Student: Which surface of the target, a bacterial (S)-ureidoglycine aminohydrolase cupin domain-containing protein, does this nanobody cover?

The target sequence is MPTVNDITVQKPTEREITHCQTWPIWTCGVSEFEWEYTQTEKCLIIEGRVTISDNPDSGQTVSFGPGDFVVLPDRLKCFWKVTEPVKKHYNFQ

The starting nanobody is QVQLVESGGGLVQAGGSLRLSCAASGRLFRSLDMGWFRQAPGKERDIVAAIRALDGSTYYADSVKGRFTISRDNAKNTVYLQMNSLKPEDTAVYYCNANQPGYPFDLGLFSWGQGTQVTVSS

Structure prediction before any mutation:
């Protein structure tokens, strides 16, 4: 089973940024929610800040913000904490 | 994976009421945007009503505003559609849908129920 350690956070190239801009937009205000992925999601973060953990109470975390390219693997069970309102391009694989 | 089971459909005369229920399995219900869609024979599946998990805001198609009410009960992992003042054009299979919060309700990547038939006779 994937964990937050299997999330990747990278700086994209300019070509990758241009390609991601063809993807639809997701927005989300300050909030917390649990999620389980059924497909891999790739995201380019435009605005905001997120911290993701394996469960609500503790565990390892991964954080990301503007300019980050993020891959969230299929079958990941996680807890999202949106600490600044998010705007991102997204694509499900 | 969330499993969804619709119930409450049936045959009703125009002007009547029905209440549809959608029971969800799994611990993620509180985090799900929930919706009702319908599909009449020979037509595409259309959104009817939806409710956001995070702020509870609702959406209704123009054709059902004022007649239908969506609600959720997080303690019972259930979403409801109260349908009042039913018309023959409301005849369709009604589907419950669950989505990750903030995504378009019709993405198709998230869970759908098997549907429940609603038939409104004139």
């Amino acid at each position: 089973m994937p964990t937050v350690n299997d999330i990747t956070v990278q700086k994209p190239t300019e070509r990758e940024i241009t390609h991601c801009q063809t993807w639809p937009i997701w927005t989300c205000g300050v909030s917390e929610f649990e999620w389980e992925y059924t497909q891999t999601e790739k995201c380019l973060i435009i605005e905001g800040r997120v911290t993701i953990s394996d469960n609500p109470d503790s565990g390892q975390t991964v954080s990301f913000g503007p300019g980050d390219f993020v891959v969230l693997p299929d079958r990941l069970k996680c807890f999202w904490k949106v600490t600044e309102p998010v705007k991102k391009h997204y694509n499900f694989q | 994976q969330v499993q969804l089971v619709e119930s409450g459909g049936g045959l009703v005369q125009a002007g009547g009421s029905l209440r549809l229920s959608c029971a969800a399995s799994g611990r993620l219900f509180r985090s799900l945007d929930m919706g009702w869609f319908r599909q009449a024979p020979g037509k595409e599946r259309d959104i009817v009503a939806a409710i956001r998990a995070l702020d509870g805001s609702t959406y209704y198609a123009d054709s059902v505003k004022g007649r239908f009410t969506i609600s959720r009960d997080n303690a019972k992992n259930t979403v409801y559609l109260q349908m009042n003042s039913l018309k023959p054009e409301d005849t369709a299979v009604y589907y419950c849908n669950a989505n990750q919060p903030g995504y378009p309700f019709d993405l198709g990547l998230f869970s759908w129920g098997q549907g429940t038939q609603v038939t409104v006779s004139s």

Tutor: Mostly beta strands, where the aromatic Trp26, Phe33, Trp35, Tyr90 and Phe92 lie among charged residues such as Glu34, Glu41 and Lys88. Numbering is sequential along each chain, with no antibody scheme. All structures and binding effects here are computational judgments, not measurements.

Student: What happens when the nanobody takes p.Leu32Tyr and p.Leu107Tyr?

Tutor: It is a poorer predicted binder. Leu32 in CDR1 rests on target Trp35, and Leu107 in CDR3 on target Phe92. The tyrosines may be too bulky, but the variant has no reliable pose to show it. The starting design remains the parent sequence.

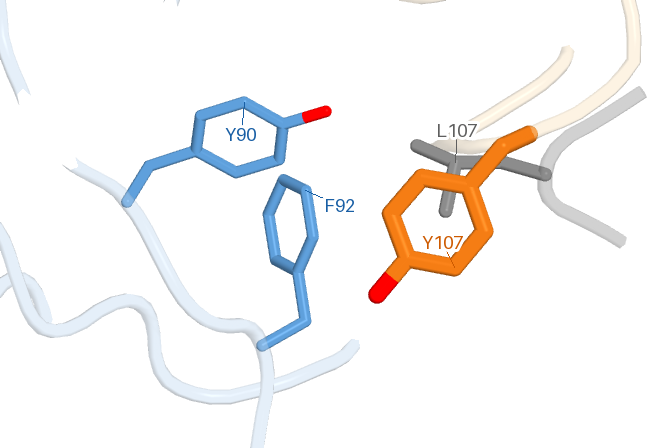
The p.Leu107Tyr substitution near Tyr90 and Phe92, with the old side chain gray, the new one orange and target residues blue. Only one of the repeated predictions is pictured each time, with dashes for its possible hydrogen bonds; the discussion ignores those that don't recur across predictions.

Student: How about p.Leu28Ile with p.Gln100Pro?

Tutor: The modelled interaction gets stronger, and this becomes the parent sequence. In CDR1, Leu28 lies against target Glu34, Trp35 and Glu36, whereas isoleucine only grazes Glu34. In CDR3, proline gives up glutamine's hydrogen bond to Trp35 but still packs against it. Proline may stiffen the loop usefully, though the trial cannot apportion credit.

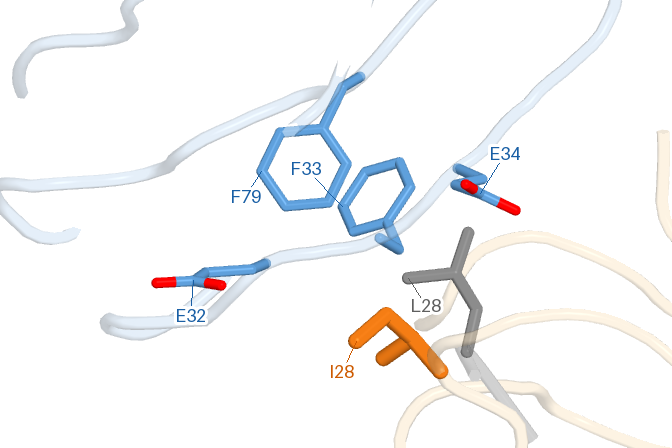
The p.Leu28Ile substitution beside target Glu32, Phe33 and Glu34.

Student: What does p.Phe110Thr do?

Tutor: Predicted binding is essentially unchanged, so the parent sequence stays. This CDR3 position loses its packing on target Trp35 and Phe92, while binder Gln1 gains a backbone hydrogen bond to target Glu36. The ring seems dispensable here.

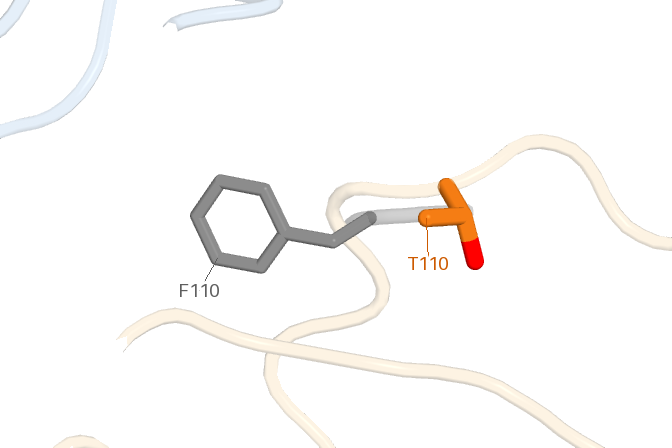
The p.Phe110Thr substitution, with no target residue close enough to draw.

Student: And p.Arg27Lys, p.Tyr103Arg and p.Phe110Val together?

Tutor: They are strongly disfavored by the calculation, and no dependable pose emerges. Binder Arg27 only brushes target Glu34, and Phe110 has already proved replaceable. I suspect CDR3's Tyr103, which packs against target Trp26, Tyr90 and Phe92 and hydrogen bonds to Glu41 and Lys88. Arginine would match that site poorly.

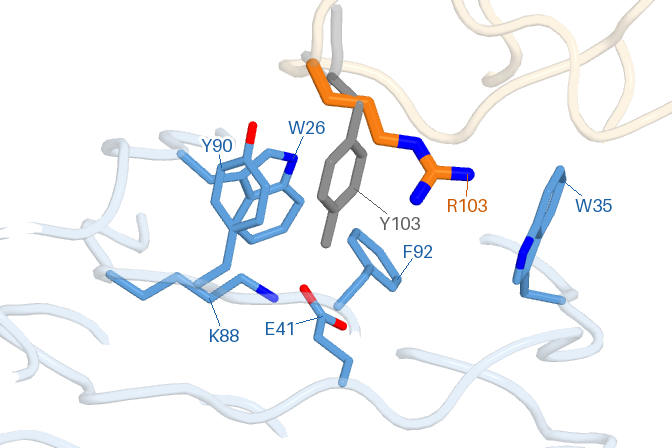
The p.Tyr103Arg substitution among target Trp26, Glu41, Lys88, Tyr90 and Phe92.

Student: What if the ring at 103 stays, with p.Pro100Tyr, p.Tyr103Phe and p.Phe110Ile?

Tutor: That is a far poorer predicted binder, again without a trustworthy pose. Phenylalanine lacks the hydroxyl for bonding to target Glu41 and Lys88. However, Pro100 and Phe110 both pack on target Trp35 and also change, so the hydroxyl's own worth is unresolved.

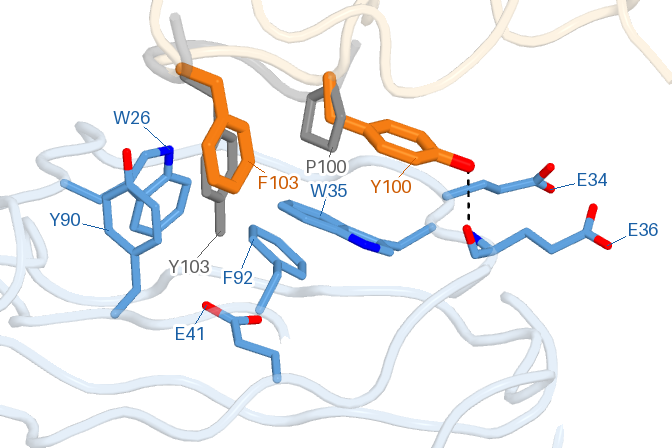
The p.Tyr103Phe and p.Pro100Tyr substitutions near target Trp26, Trp35, Glu41 and Tyr90.

Student: How do p.Gly102Tyr, p.Phe110Glu and p.Ser111Thr fare?

Tutor: The calculation favors them, and they enter the parent sequence. In CDR3, Gly102 hardly reaches target Trp26, but tyrosine packs against both Trp26 and Cys28. Glu110 trades phenylalanine's packing for a light touch on target Trp35 and Thr38, and neither residue at 111 makes lasting contact. The new ring is a plausible cause, though this trial does not isolate it.

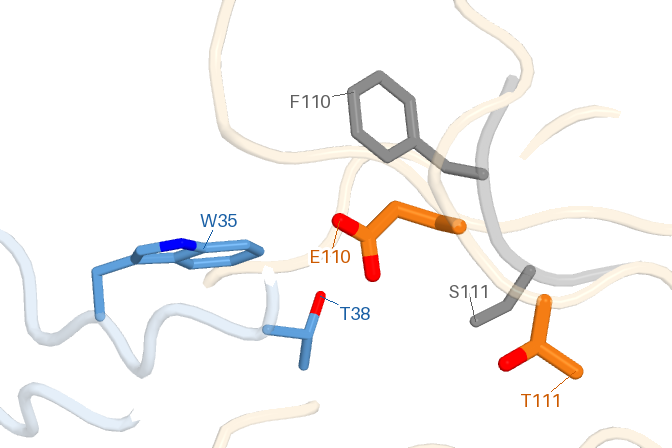
The p.Phe110Glu and p.Ser111Thr substitutions near target Trp35 and Thr38.

Student: Suppose we revert with p.Ile28Leu, p.Tyr102Gly and p.Glu110Phe?

Tutor: The modelled interaction gets much weaker. Position 28 shifts from target Trp35, where isoleucine now packs, to Glu34, and glycine gives up the packing on Trp26 and Cys28. Phe110 regains Trp35, but binder Ser31 and Pro101 lose it, and binder Leu54 leaves target Phe33. The disturbance seems to spread across the loops.

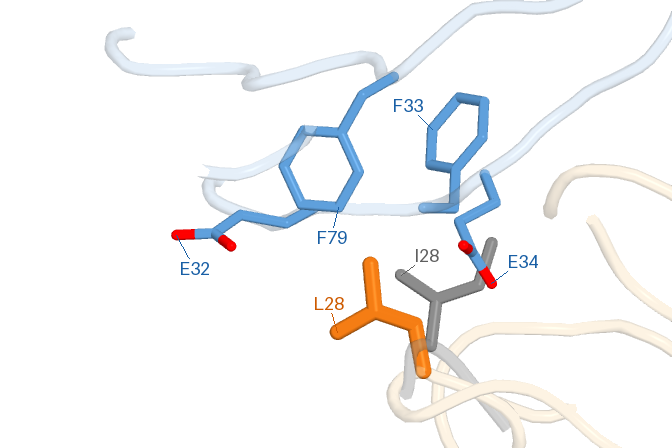
The p.Ile28Leu substitution beside target Glu32, Phe33 and Glu34.

Student: What about p.Ser31Ala and p.Leu54Phe?

Tutor: They give a much poorer predicted binder. Ser31 in CDR1 hydrogen bonds to the backbone of target Glu34 and packs on Trp35; alanine does neither and meets Phe33 instead. In CDR2, either residue at 54 packs on Phe33. The lost hydroxyl or the larger ring could be responsible.

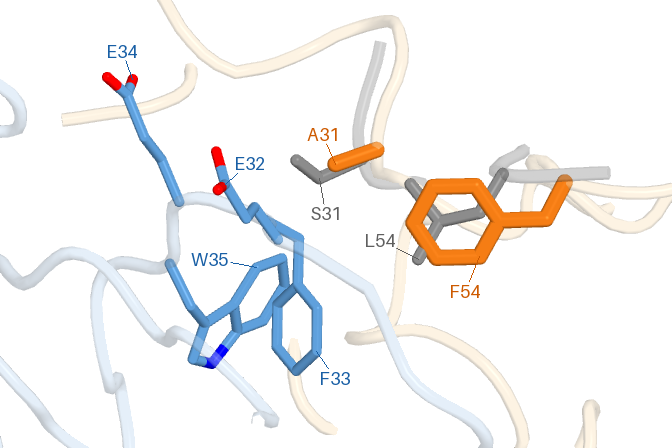
The p.Ser31Ala and p.Leu54Phe substitutions near target Phe33, Glu34 and Trp35.

Student: And p.Pro100Gln with p.Tyr102Gly?

Tutor: This pair is heavily disfavored by the calculation, leaving no credible pose. It removes the proline from target Trp35 and the tyrosine from Trp26 and Cys28, perhaps loosening CDR3. The starting design has both glutamine and glycine, so their effect apparently depends on the surrounding sequence.

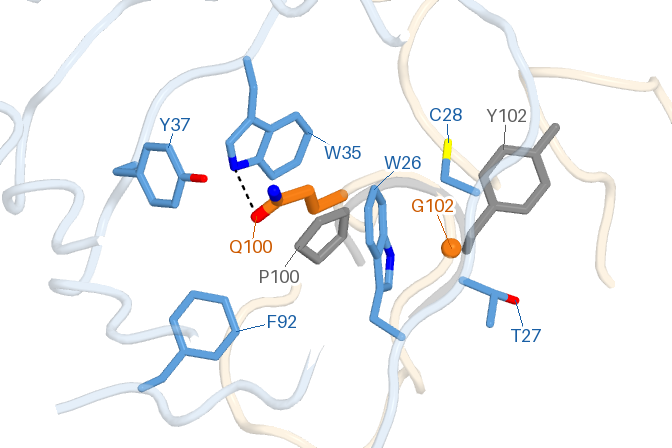
The p.Pro100Gln and p.Tyr102Gly substitutions near target Trp26, Cys28 and Trp35.

Student: What does p.Tyr103Lys do alone?

Tutor: The modelled interaction weakens drastically, and the pose becomes uncertain. Lysine could in principle pair with target Glu41, but it brings positive charge near Lys88 and no ring for Trp26, Tyr90 and Phe92. This site appears to need tyrosine's combination of flat surface and hydrogen bonding.

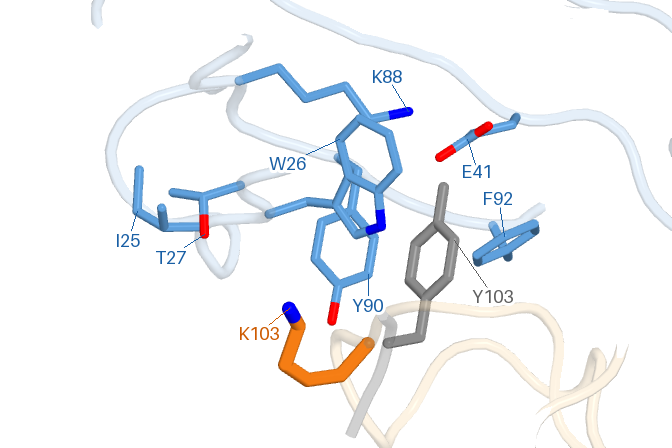
The p.Tyr103Lys substitution among target Trp26, Glu41, Lys88, Tyr90 and Phe92.

Student: How about p.Ser31Thr and p.Tyr102Phe?

Tutor: The result is a far poorer predicted binder. Threonine keeps the hydrogen bond to target Glu34's backbone but packs on Phe33 instead of Trp35, as alanine does. Phe102 still covers target Trp26 and Cys28. These modest contact changes hardly explain so large a drop, and either substitution could cause it.

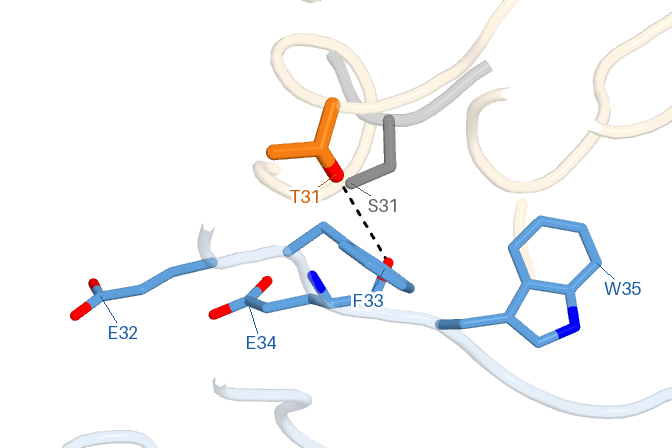
The p.Ser31Thr substitution near target Phe33, Glu34 and Trp35.

Student: And p.Leu107Arg?

Tutor: The calculation strongly disfavors it. Leu107 only skims target Tyr90 and Phe92, and arginine holds no lasting contact. That small loss does not account for the outcome; perhaps leucine also supports the shape of CDR3.

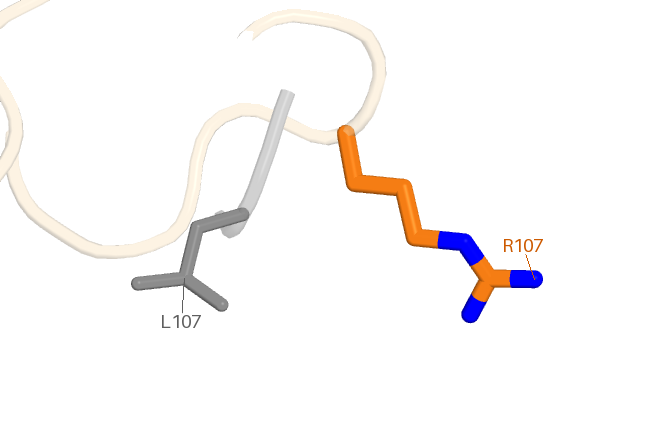
The p.Leu107Arg substitution, with no target residue close enough to draw.

Student: What comes of p.Leu54Val, p.Leu109His and p.Glu110Val?

Tutor: A much weaker modelled interaction, with no convincing pose. Binder Leu54 packs on target Phe33 and Leu109 on Phe92, while Glu110 is peripheral. Shorter valine and more polar histidine may cover those rings less well, but their effects cannot be separated.

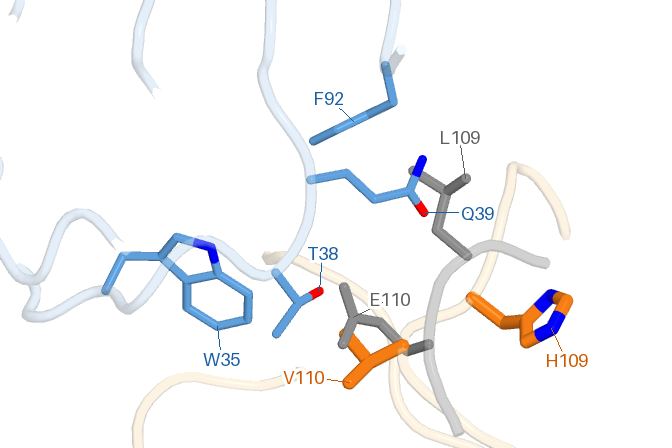
The p.Leu109His and p.Glu110Val substitutions near target Trp35, Thr38, Gln39 and Phe92.

Student: What about p.Met34Ile in the nanobody?

Tutor: It makes a better predicted binder and joins the parent sequence. Neither residue at this CDR1 position steadily touches the target, so contacts offer no explanation. The position usually faces a nanobody's core, where isoleucine might steady the loop.

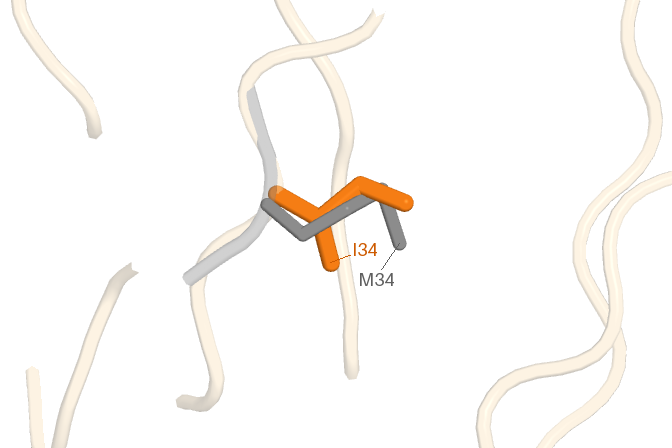
The p.Met34Ile substitution, with no target residue close enough to draw.

Student: And p.Arg52Ser, p.Tyr102Gly and p.Glu110Thr?

Tutor: The modelled interaction gets weaker. Position 52 in CDR2 has no stable contact either way, and 110 stays marginal, but glycine loses the packing on target Trp26 and Cys28. Binder Arg27 exchanges its salt bridge to target Glu36 for packing on Glu34. Binder Ser31 and Pro101 leave Trp35, with Ser31 settling against Phe33 and Glu34.

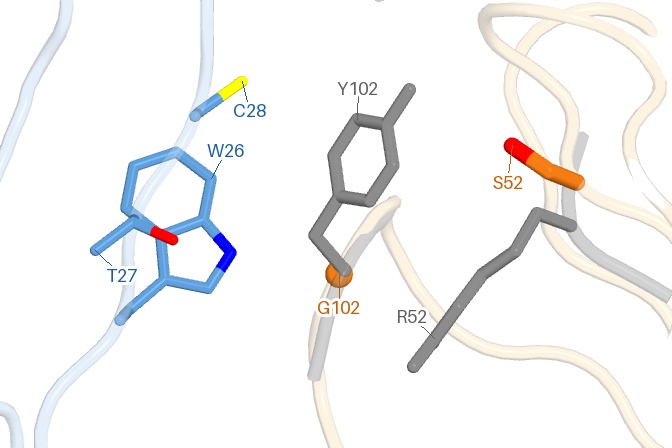
The p.Tyr102Gly and p.Arg52Ser substitutions, with target Trp26, Thr27 and Cys28.

Student: What does p.Tyr102Gly do by itself?

Tutor: It is disfavored by the calculation, which shows that Tyr102 contributes in its own right. Glycine merely grazes target Trp26, and binder Arg27 again loses its salt bridge to Glu36. Binder Leu107 slides from target Phe92 to Tyr90, while Ser31 picks up Phe33 and Leu109 picks up Gln39. The ring may therefore help position the whole nanobody.

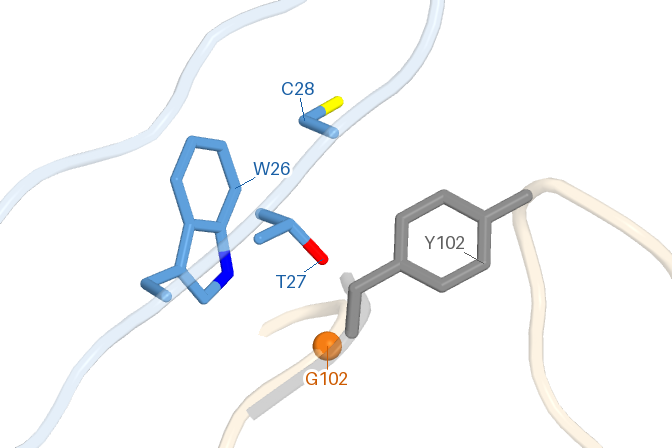
The p.Tyr102Gly substitution beside target Trp26, Thr27 and Cys28.

Student: Which design is best overall?

Tutor: The one carrying p.Leu28Ile, p.Met34Ile, p.Gln100Pro, p.Gly102Tyr, p.Phe110Glu and p.Ser111Thr. It is a far better predicted binder than the start, with a confidently modelled interface.

Its sequence is QVQLVESGGGLVQAGGSLRLSCAASGRIFRSLDIGWFRQAPGKERDIVAAIRALDGSTYYADSVKGRFTISRDNAKNTVYLQMNSLKPEDTAVYYCNANPPYYPFDLGLETWGQGTQVTVSS

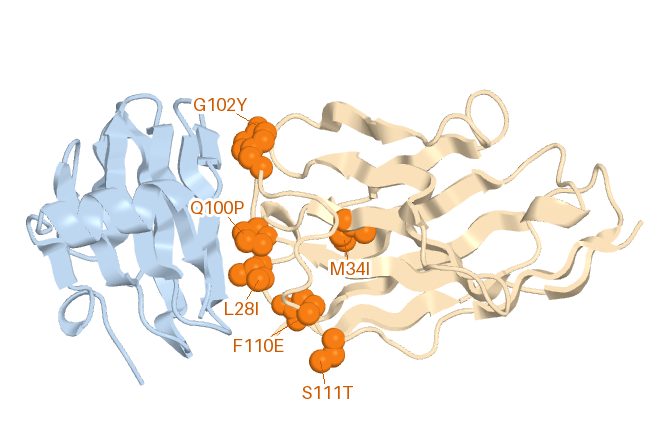
The final complex, with the target pale blue, the binder pale orange and side chains that differ from the start as orange spheres.

Student: So what does this target want from a binder?

Tutor: The predictions favor covering its aromatic residues, with polar bonds alongside. Binder Tyr103 sits against target Trp26, Tyr90 and Phe92 while bonding to Glu41 and Lys88, and Tyr102 covers Trp26 and Cys28. Target Trp35 takes compact side chains from binder Ile28, Ser31, Leu32, Pro100 and Pro101. Binder leucines suit target Phe33, at position 54, and Phe92, at 107 and 109.

On the polar side, binder Arg27 forms salt bridges with target Glu34 and Glu36, Ser31 bonds to the backbone of Glu34, and the backbone of Pro101 bonds to Trp26. Away from the interface, isoleucine is preferred to methionine at binder position 34, and position 110 needs no ring.

The clearest things to avoid are lysine at 103, arginine at 107 and glycine at 102. Replacing Ser31 or the other contacting leucines also looks unfavorable, though that evidence comes only from combined substitutions.